# Reading a minibinder's interface with a DUF1902 protein

The target is a DUF1902 domain-containing protein from Actinomycetes, possibly just one domain of it. Its site spans several strands and their neighbouring loops, mixing hydrophobic and charged side chains.

Target sequence: MSSPRPRGAPSTLIVEVDYIEPGRWIVAIDAPGGSFSTETNAASKVEAAARAAIAEVLRVVDVELVFVGFDGRPWSPSATD

Starting minibinder, 91 residues: QLIDADGRVVRLFEDGRLVQRFRFDRPESAARFFGFLLARQMGSREELRAQLERNRDVLLRIFGSEEAVRRFFDQVIEAWERRRARLAAAQ

Backbone model:
Amino acid sequence: MSSPRPRGAPSTLIVEVDYIEPGRWIVAIDAPGGSFSTETNAASKVEAAARAAIAEVLRVVDVELVFVGFDGRPWSPSATD
Amino acid sequence: QLIDADGRVVRLFEDGRLVQRFRFDRPESAARFFGFLLARQMGSREELRAQLERNRDVLLRIFGSEEAVRRFFDQVIEAWERRRARLAAAQ
Repeated sequence: MSSPRPRGAPSTLIVEVDYIEPGRWIVAIDAPGGSFSTETNAASKVEAAARAAIAEVLRVVDVELVFVGFDGRPWSPSATD
Repeated sequence: QLIDADGRVVRLFEDGRLVQRFRFDRPESAARFFGFLLARQMGSREELRAQLERNRDVLLRIFGSEEAVRRFFDQVIEAWERRRARLAAAQ
């Protein structure tokens, strides 16, 4: 019989990143412990904002994050246009 | 949820009551934020489509073509579906 599903910290959380306008980025997380969002003023601050919100709401650190844009494609704070 | 006639204010309604207004410098920003709200707050695809259609005229003015509006609708609906899939997987 198969073993029970692993317990402990989630292995990866999906973070949705939505650029609204200069200086206004929305960072949104959906997790079993809740759905929540936060804002930051620069692409370079998106990961820190996500980790701060995750720690505050879910009480987890060192979780792996996968960032996606509103279009569902991989997102990177260092991407150039 | 409604984008007002000038295309720069998004009004958030709960139970038919206006609870918040968000003002943007550019109509495109208002449309982006409107799409974000709908993708996270609508409880069904039918309701989502209805809200998008309710605002079609202002969105057409913002994006300038029916094709651009259709792409925006598709983008928002797809984002909504991805979110629903994430929530189902996280149960």

Every structure and binding effect here is a computed estimate, and none has been measured. All changes are in the binder. Each mutant is compared with the parent, the best design so far, and its changes are dropped unless it becomes the new parent.

## 1. F24K+R82H

Binder F24, in a loop, rests on target I20 and R24. Binder R82, in helix 3, hydrogen-bonds to the target's F70 backbone and touches its D71 and G72. Is this mutant predicted to be the better binder?

Result: No, it is predicted to be far worse. No reliable complex emerges. Losing the aromatic ring or the arginine's reach could each be responsible.

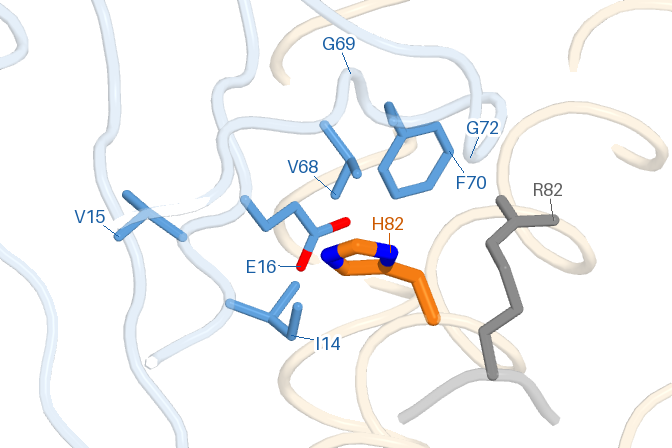
R82H overlaid on the parent's pose near target F70 and G72, with the old side chain gray, the new one orange and target residues blue. Here and below, any dashes link polar atoms that lie close in one sampled model; a bond that most other predictions lack is treated as absent in the text.

## 2. F33R+F36L

In binder helix 1, F33 lies against target I20 and I26, and F36 against target I26. Does this pair favour or disfavour binding?

Result: It strongly disfavours predicted binding. The model cannot place the binder with confidence. A charge against hydrophobic isoleucines is a plausible cause, though the changes are not separated.

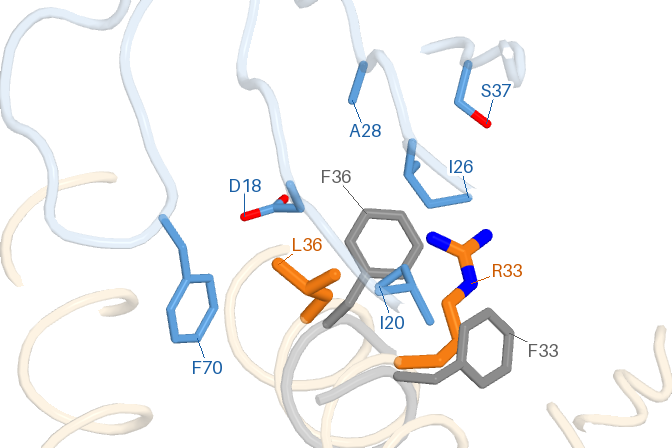
F33R+F36L near target I20, I26 and A28.

## 3. R40F+R82S+L87N

Binder R40 forms salt bridges with target E16 and D30, binder R82 holds the target's F70 backbone, and binder L87 leans on target D30. Has binding improved over the parent?

Result: No, predicted binding declines. The new phenylalanine meets target A28, S35 and F36, while the serine and asparagine only graze the target. Binder R83 picks up target E16, apparently too little to offset the lost polar contacts.

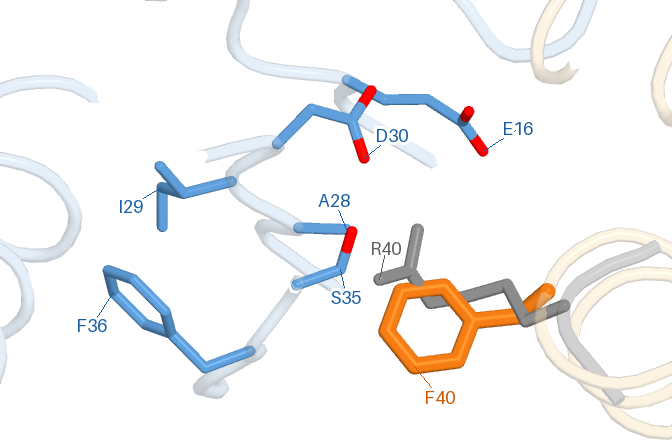
R40F among target E16, A28, D30, S35 and F36.

## 4. S29Y+R32V+A39Y

All lie in binder helix 1. S29 hydrogen-bonds to the target's I20 backbone and touches its E21, R32 brushes target Y19 and I20, and A39 meets target F70. Do these changes improve or worsen binding?

Result: They worsen it in the prediction. Binder Y39 adds hydrogen bonds to target E16 and D18, and binder V32 contacts target I20. Binder Y29, however, loses the backbone bond and lies against target E21 and P22. Added contacts need not mean a better fit.

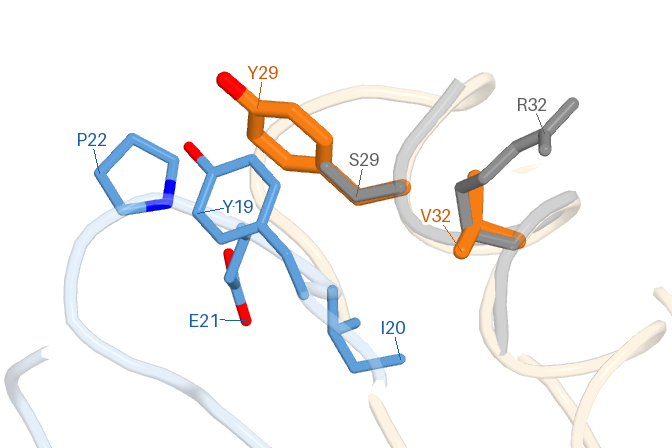
S29Y+R32V beside target Y19, I20, E21 and P22.

## 5. R32L+F36Y

Binder R32 only skims target Y19 and I20, while binder F36 sits on target I26. Is this mutant expected to bind better?

Result: No, it is expected to bind worse. The binder docks differently, with its Y36 against target R59 and its L32 making no lasting contact. The added hydroxyl may suit the original patch poorly, but either change could drive the move.

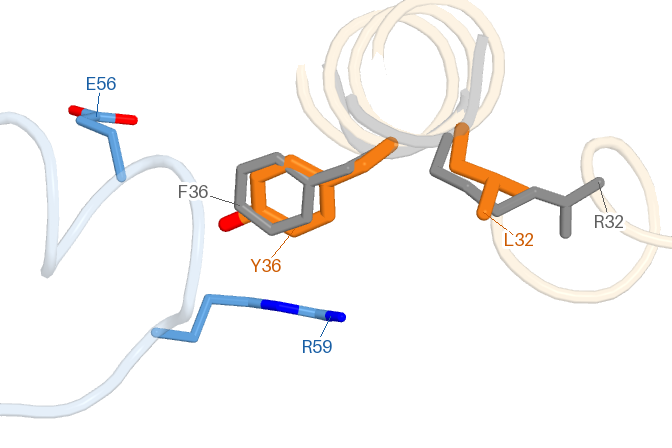
R32L+F36Y near target E56 and R59, with the old binder overlaid on the new pose.

## 6. F36G

This removes the binder ring that covers target I26. Does that favour or disfavour binding?

Result: It heavily disfavours binding in the model. No trustworthy pose remains. Glycine probably leaves a hydrophobic gap and may also loosen helix 1.

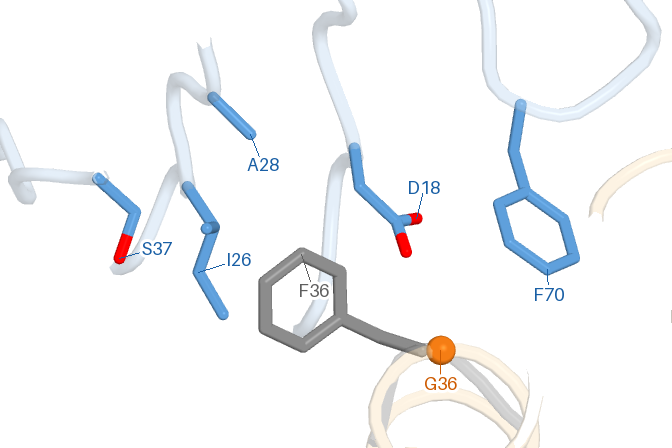
F36G overlaid on the parent's pose near target D18, I26 and A28.

## 7. S29D

Binder S29 sits against target I20 and E21, bonding to the former's backbone. Does aspartate give improved binding?

Result: No, predicted binding falls sharply. The docking becomes uncertain. A larger, negative side chain may both crowd this spot and repel target E21.

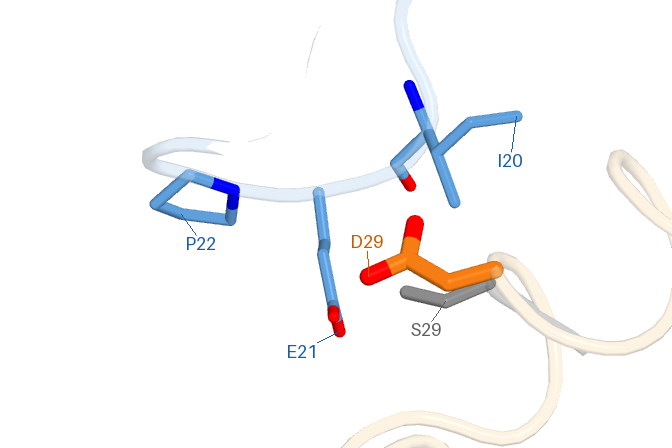
S29D overlaid on the parent's pose beside target I20, E21 and P22.

## 8. R86W

Binder R86, in helix 3, lies on target I14 and pairs with target E16 and D30. Does tryptophan improve or worsen binding?

Result: It greatly worsens predicted binding. No convincing complex forms. Tryptophan offers hydrophobic surface but no positive charge, which these acids probably need.

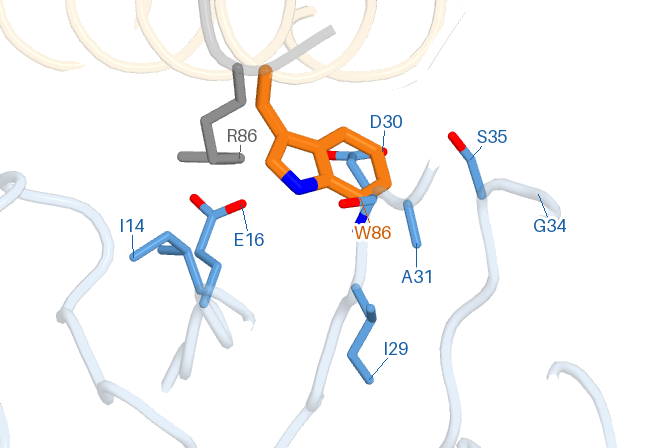
R86W overlaid on the parent's pose near target I14, E16 and D30.

## 9. S29G

This removes the binder side chain touching target I20 and E21. Is the glycine mutant predicted to be the better binder?

Result: Yes, far better in the prediction, and it becomes the parent. Glycine itself hardly contacts the target, but the preceding binder loop gains: F24 reaches target E21, and R26 makes a backbone hydrogen bond to that residue and touches target P22. Removing the side chain seems to let this loop settle.

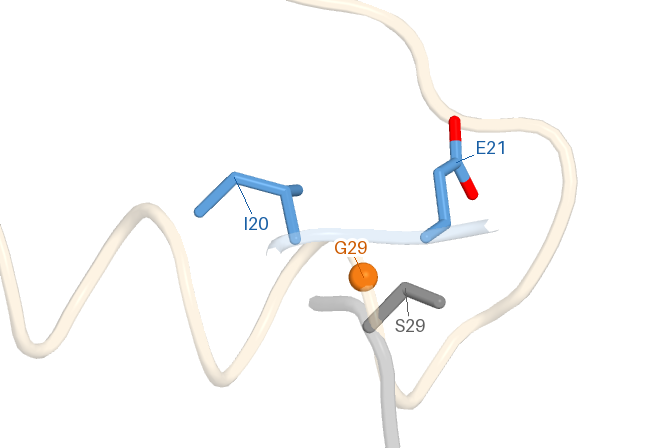
S29G beside target I20 and E21.

## 10. R23A+G29S

Binder R23, in strand 3, makes a backbone hydrogen bond to target R24, and binder G29 just grazes target I20 and E21. Does this pair favour or disfavour binding?

Result: It disfavours predicted binding. Alanine keeps the backbone bond. Serine bonds to target I20 and E21, but binder R26 loses its hold on target E21 and P22. This mirrors the previous mutant, making serine the likelier cause.

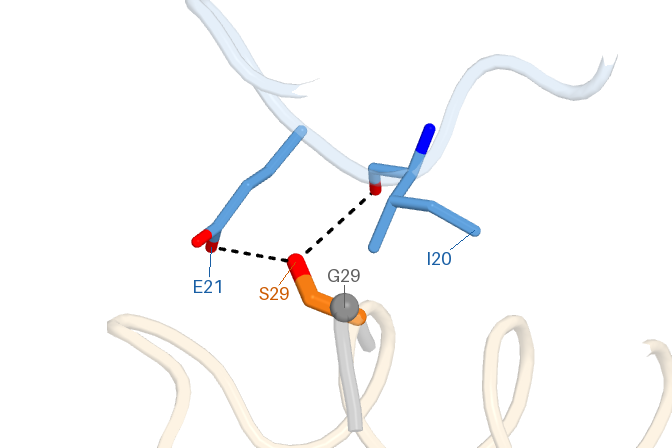
G29S beside target I20 and E21.

## 11. R26S+F33K

Binder R26 engages target E21 through a backbone bond and touches target P22. Binder F33 rests on target I26. Has binding improved?

Result: No, computed binding declines. Serine keeps the backbone bond and adds a hydrogen bond to target E21. Lysine still touches target I26 and forms a salt bridge with target E39, yet may cover the hydrophobic patch less well than a ring.

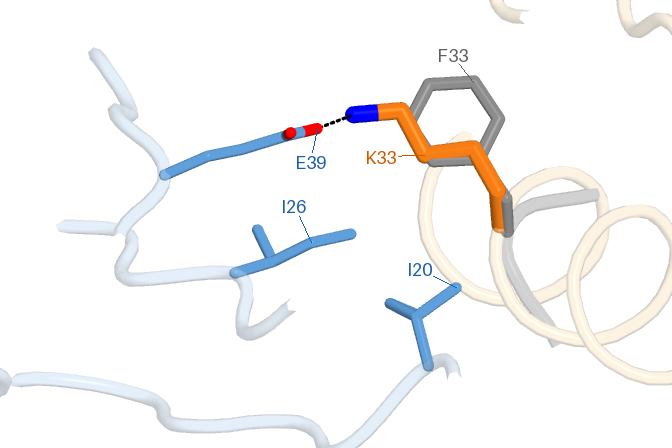
F33K near target I20, I26 and E39.

## 12. G29I

Binder G29 makes only faint contact with target I20 and E21. Does isoleucine improve or worsen binding?

Result: It worsens predicted binding by a wide margin. The binder finds no dependable placement. A branched side chain probably lacks room here, consistent with glycine outperforming serine.

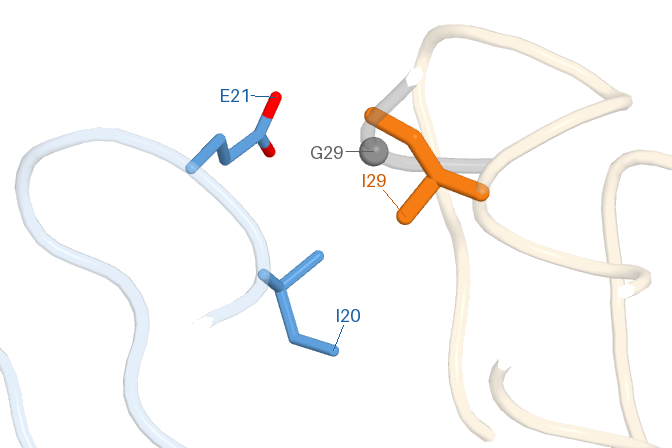
G29I beside target I20 and E21.

## 13. A5V+F36L

Binder A5, in strand 1, has no consistent target contact, while binder F36 now covers target I26 and A28. Is this mutant predicted to be the better binder?

Result: Yes, it is predicted to be better, and becomes the parent. Valine stays off the interface, and leucine lies against target D18 and I26. Binder R32 gains a hydrogen bond to the target's I20 backbone. Leucine may fit more snugly while staying hydrophobic, though valine could contribute. This also casts suspicion on F33R in mutant 2.

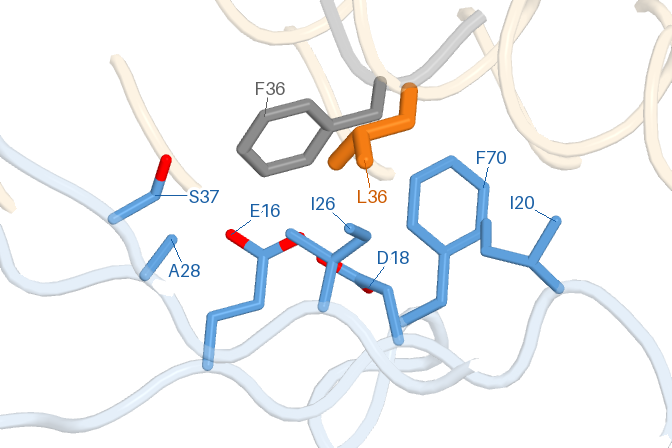
F36L near target D18, I26 and A28.

## 14. L37N

Binder L37, in helix 1, makes no stable contact with the target. Does asparagine favour or disfavour binding?

Result: It strongly disfavours modelled binding. Asparagine also stays clear of the target, so contacts do not explain this. Leucine may support the binder's own fold.

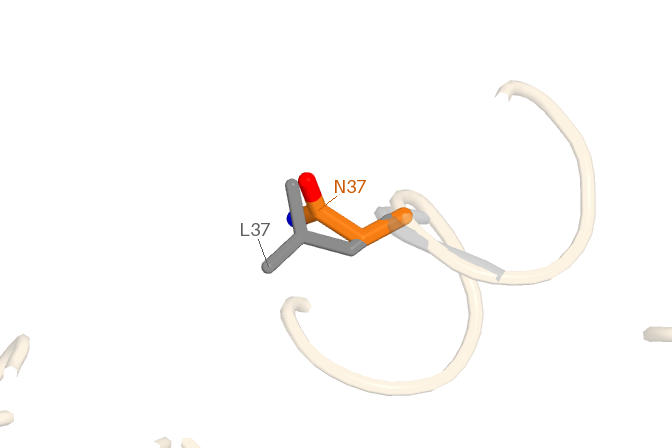
L37N, with no target residue close enough to draw.

## 15. F24E+D25S+A90Y

Binder F24 lies on target I20, E21 and R24. Binder D25 makes a backbone bond to target E21 despite their like charges, and binder A90, in helix 3, has no steady partner. Has binding improved?

Result: No, predicted binding drops steeply. The pose shifts and both new loop residues nearly lose contact. Tyrosine bonds to the target's D30 backbone and reaches its A31 and P32, but binder R86 loses target E16. The weakened loop probably outweighs the gain.

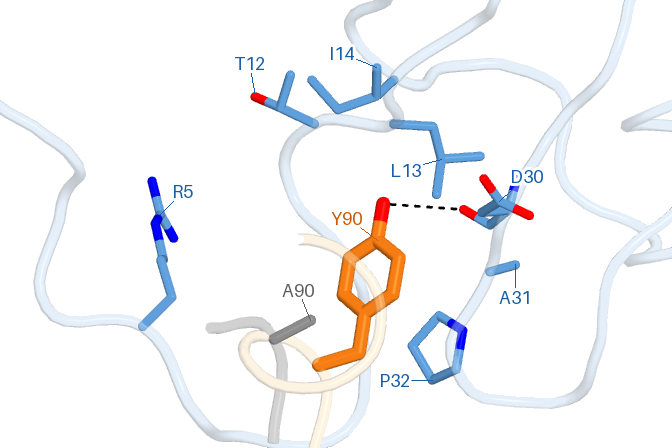
A90Y near target D30, A31 and P32.

## 16. L12V+R26Q+Q75K

Binder L12, in strand 2, is off the interface. Binder R26 makes a backbone bond to target E21, and binder Q75, in helix 3, brushes target F70. Do these changes improve or worsen binding?

Result: They improve predicted binding, and all pass to the new parent. Valine stays away from the target, glutamine keeps the backbone bond, and lysine lies against target F70. Its long carbon chain may suit that ring, but no change is tested alone.

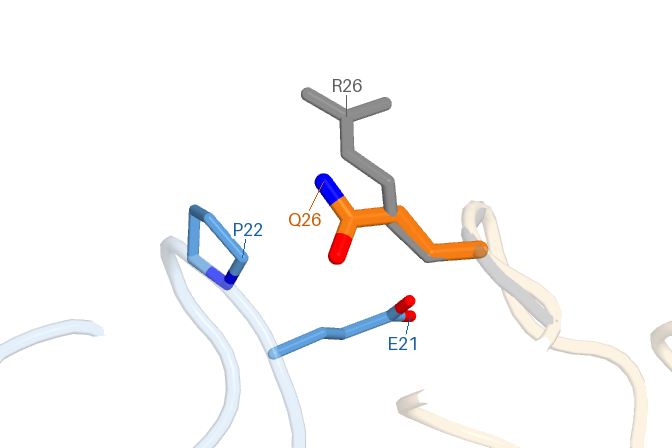
R26Q beside target E21 and P22.

## 17. F24R

Binder F24 spans target I20, E21 and R24. Is the arginine mutant expected to be the better binder?

Result: No, it is expected to be far worse. The model gives no secure pose. This single change suggests that the uncharged ring matters, in keeping with the lysine and glutamate mutants.

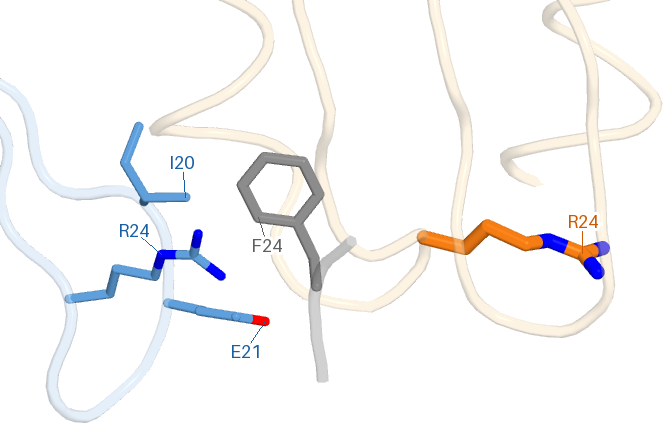
F24R overlaid on the parent's pose near target I20, E21 and R24.

## 18. R32I+R86I

Binder R32 now lies along target Y19 and I20, bonding to the latter's backbone. Binder R86 touches target I14 and pairs with target D30. Does this pair favour or disfavour binding?

Result: It markedly disfavours predicted binding. No credible docking survives. Isoleucine's side chain can supply neither the hydrogen bond nor the salt bridge, and either loss may matter.

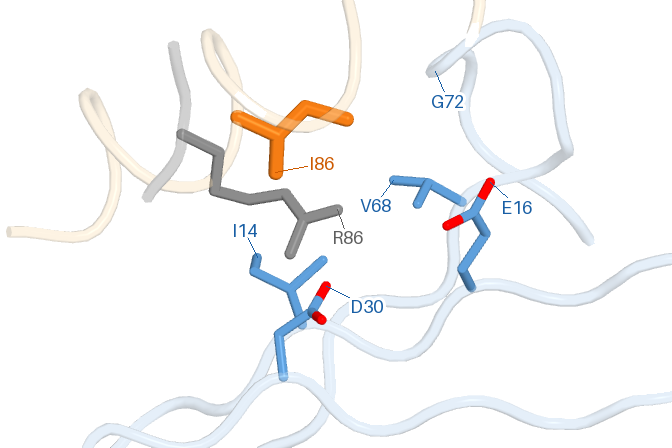
R86I near target I14, E16 and D30.

## What this target wants

Mutant 16 is the best overall, carrying A5V+L12V+R26Q+S29G+F36L+Q75K. It has a confidently modelled interface and is predicted to bind far better than the start.

Final sequence: QLIDVDGRVVRVFEDGRLVQRFRFDQPEGAARFFGLLLARQMGSREELRAQLERNRDVLLRIFGSEEAVRRFFDKVIEAWERRRARLAAAQ

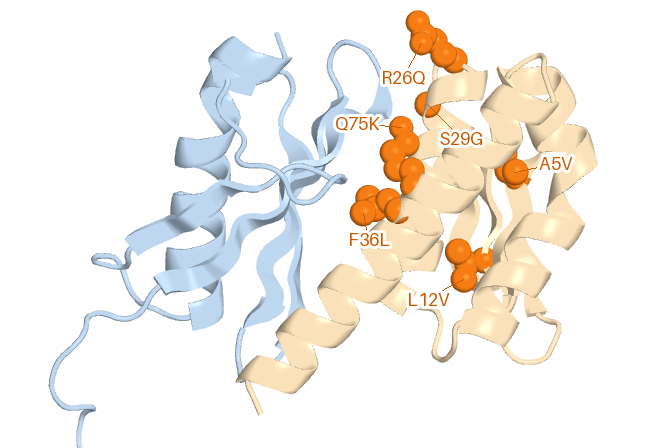
The final complex, with the target pale blue, the binder pale orange and side chains that differ from the start as orange spheres.

The predictions favour hydrophobic cover for target I20 and I26, supplied by binder F24, F33 and L36. They favour glycine at binder position 29, apparently letting binder residues 23 to 26 make backbone bonds with target E21 and R24. Binder R32 adds a bond to the target's I20 backbone.

Target E16 and D30 appear to want positive partners, provided by binder R40, with R83 and R86 also meeting D30. Target F70 nests against binder A39, K75, V76 and A79, while binder R82 holds its backbone.

On the binder, the predictions argue against charge at 24 or 33, bulk or acid at 29, glycine at 36, hydrophobic replacements for R86 and asparagine in place of L37. The evidence is firmest at 24, 29, 36, 37 and 86, where changes are tested singly.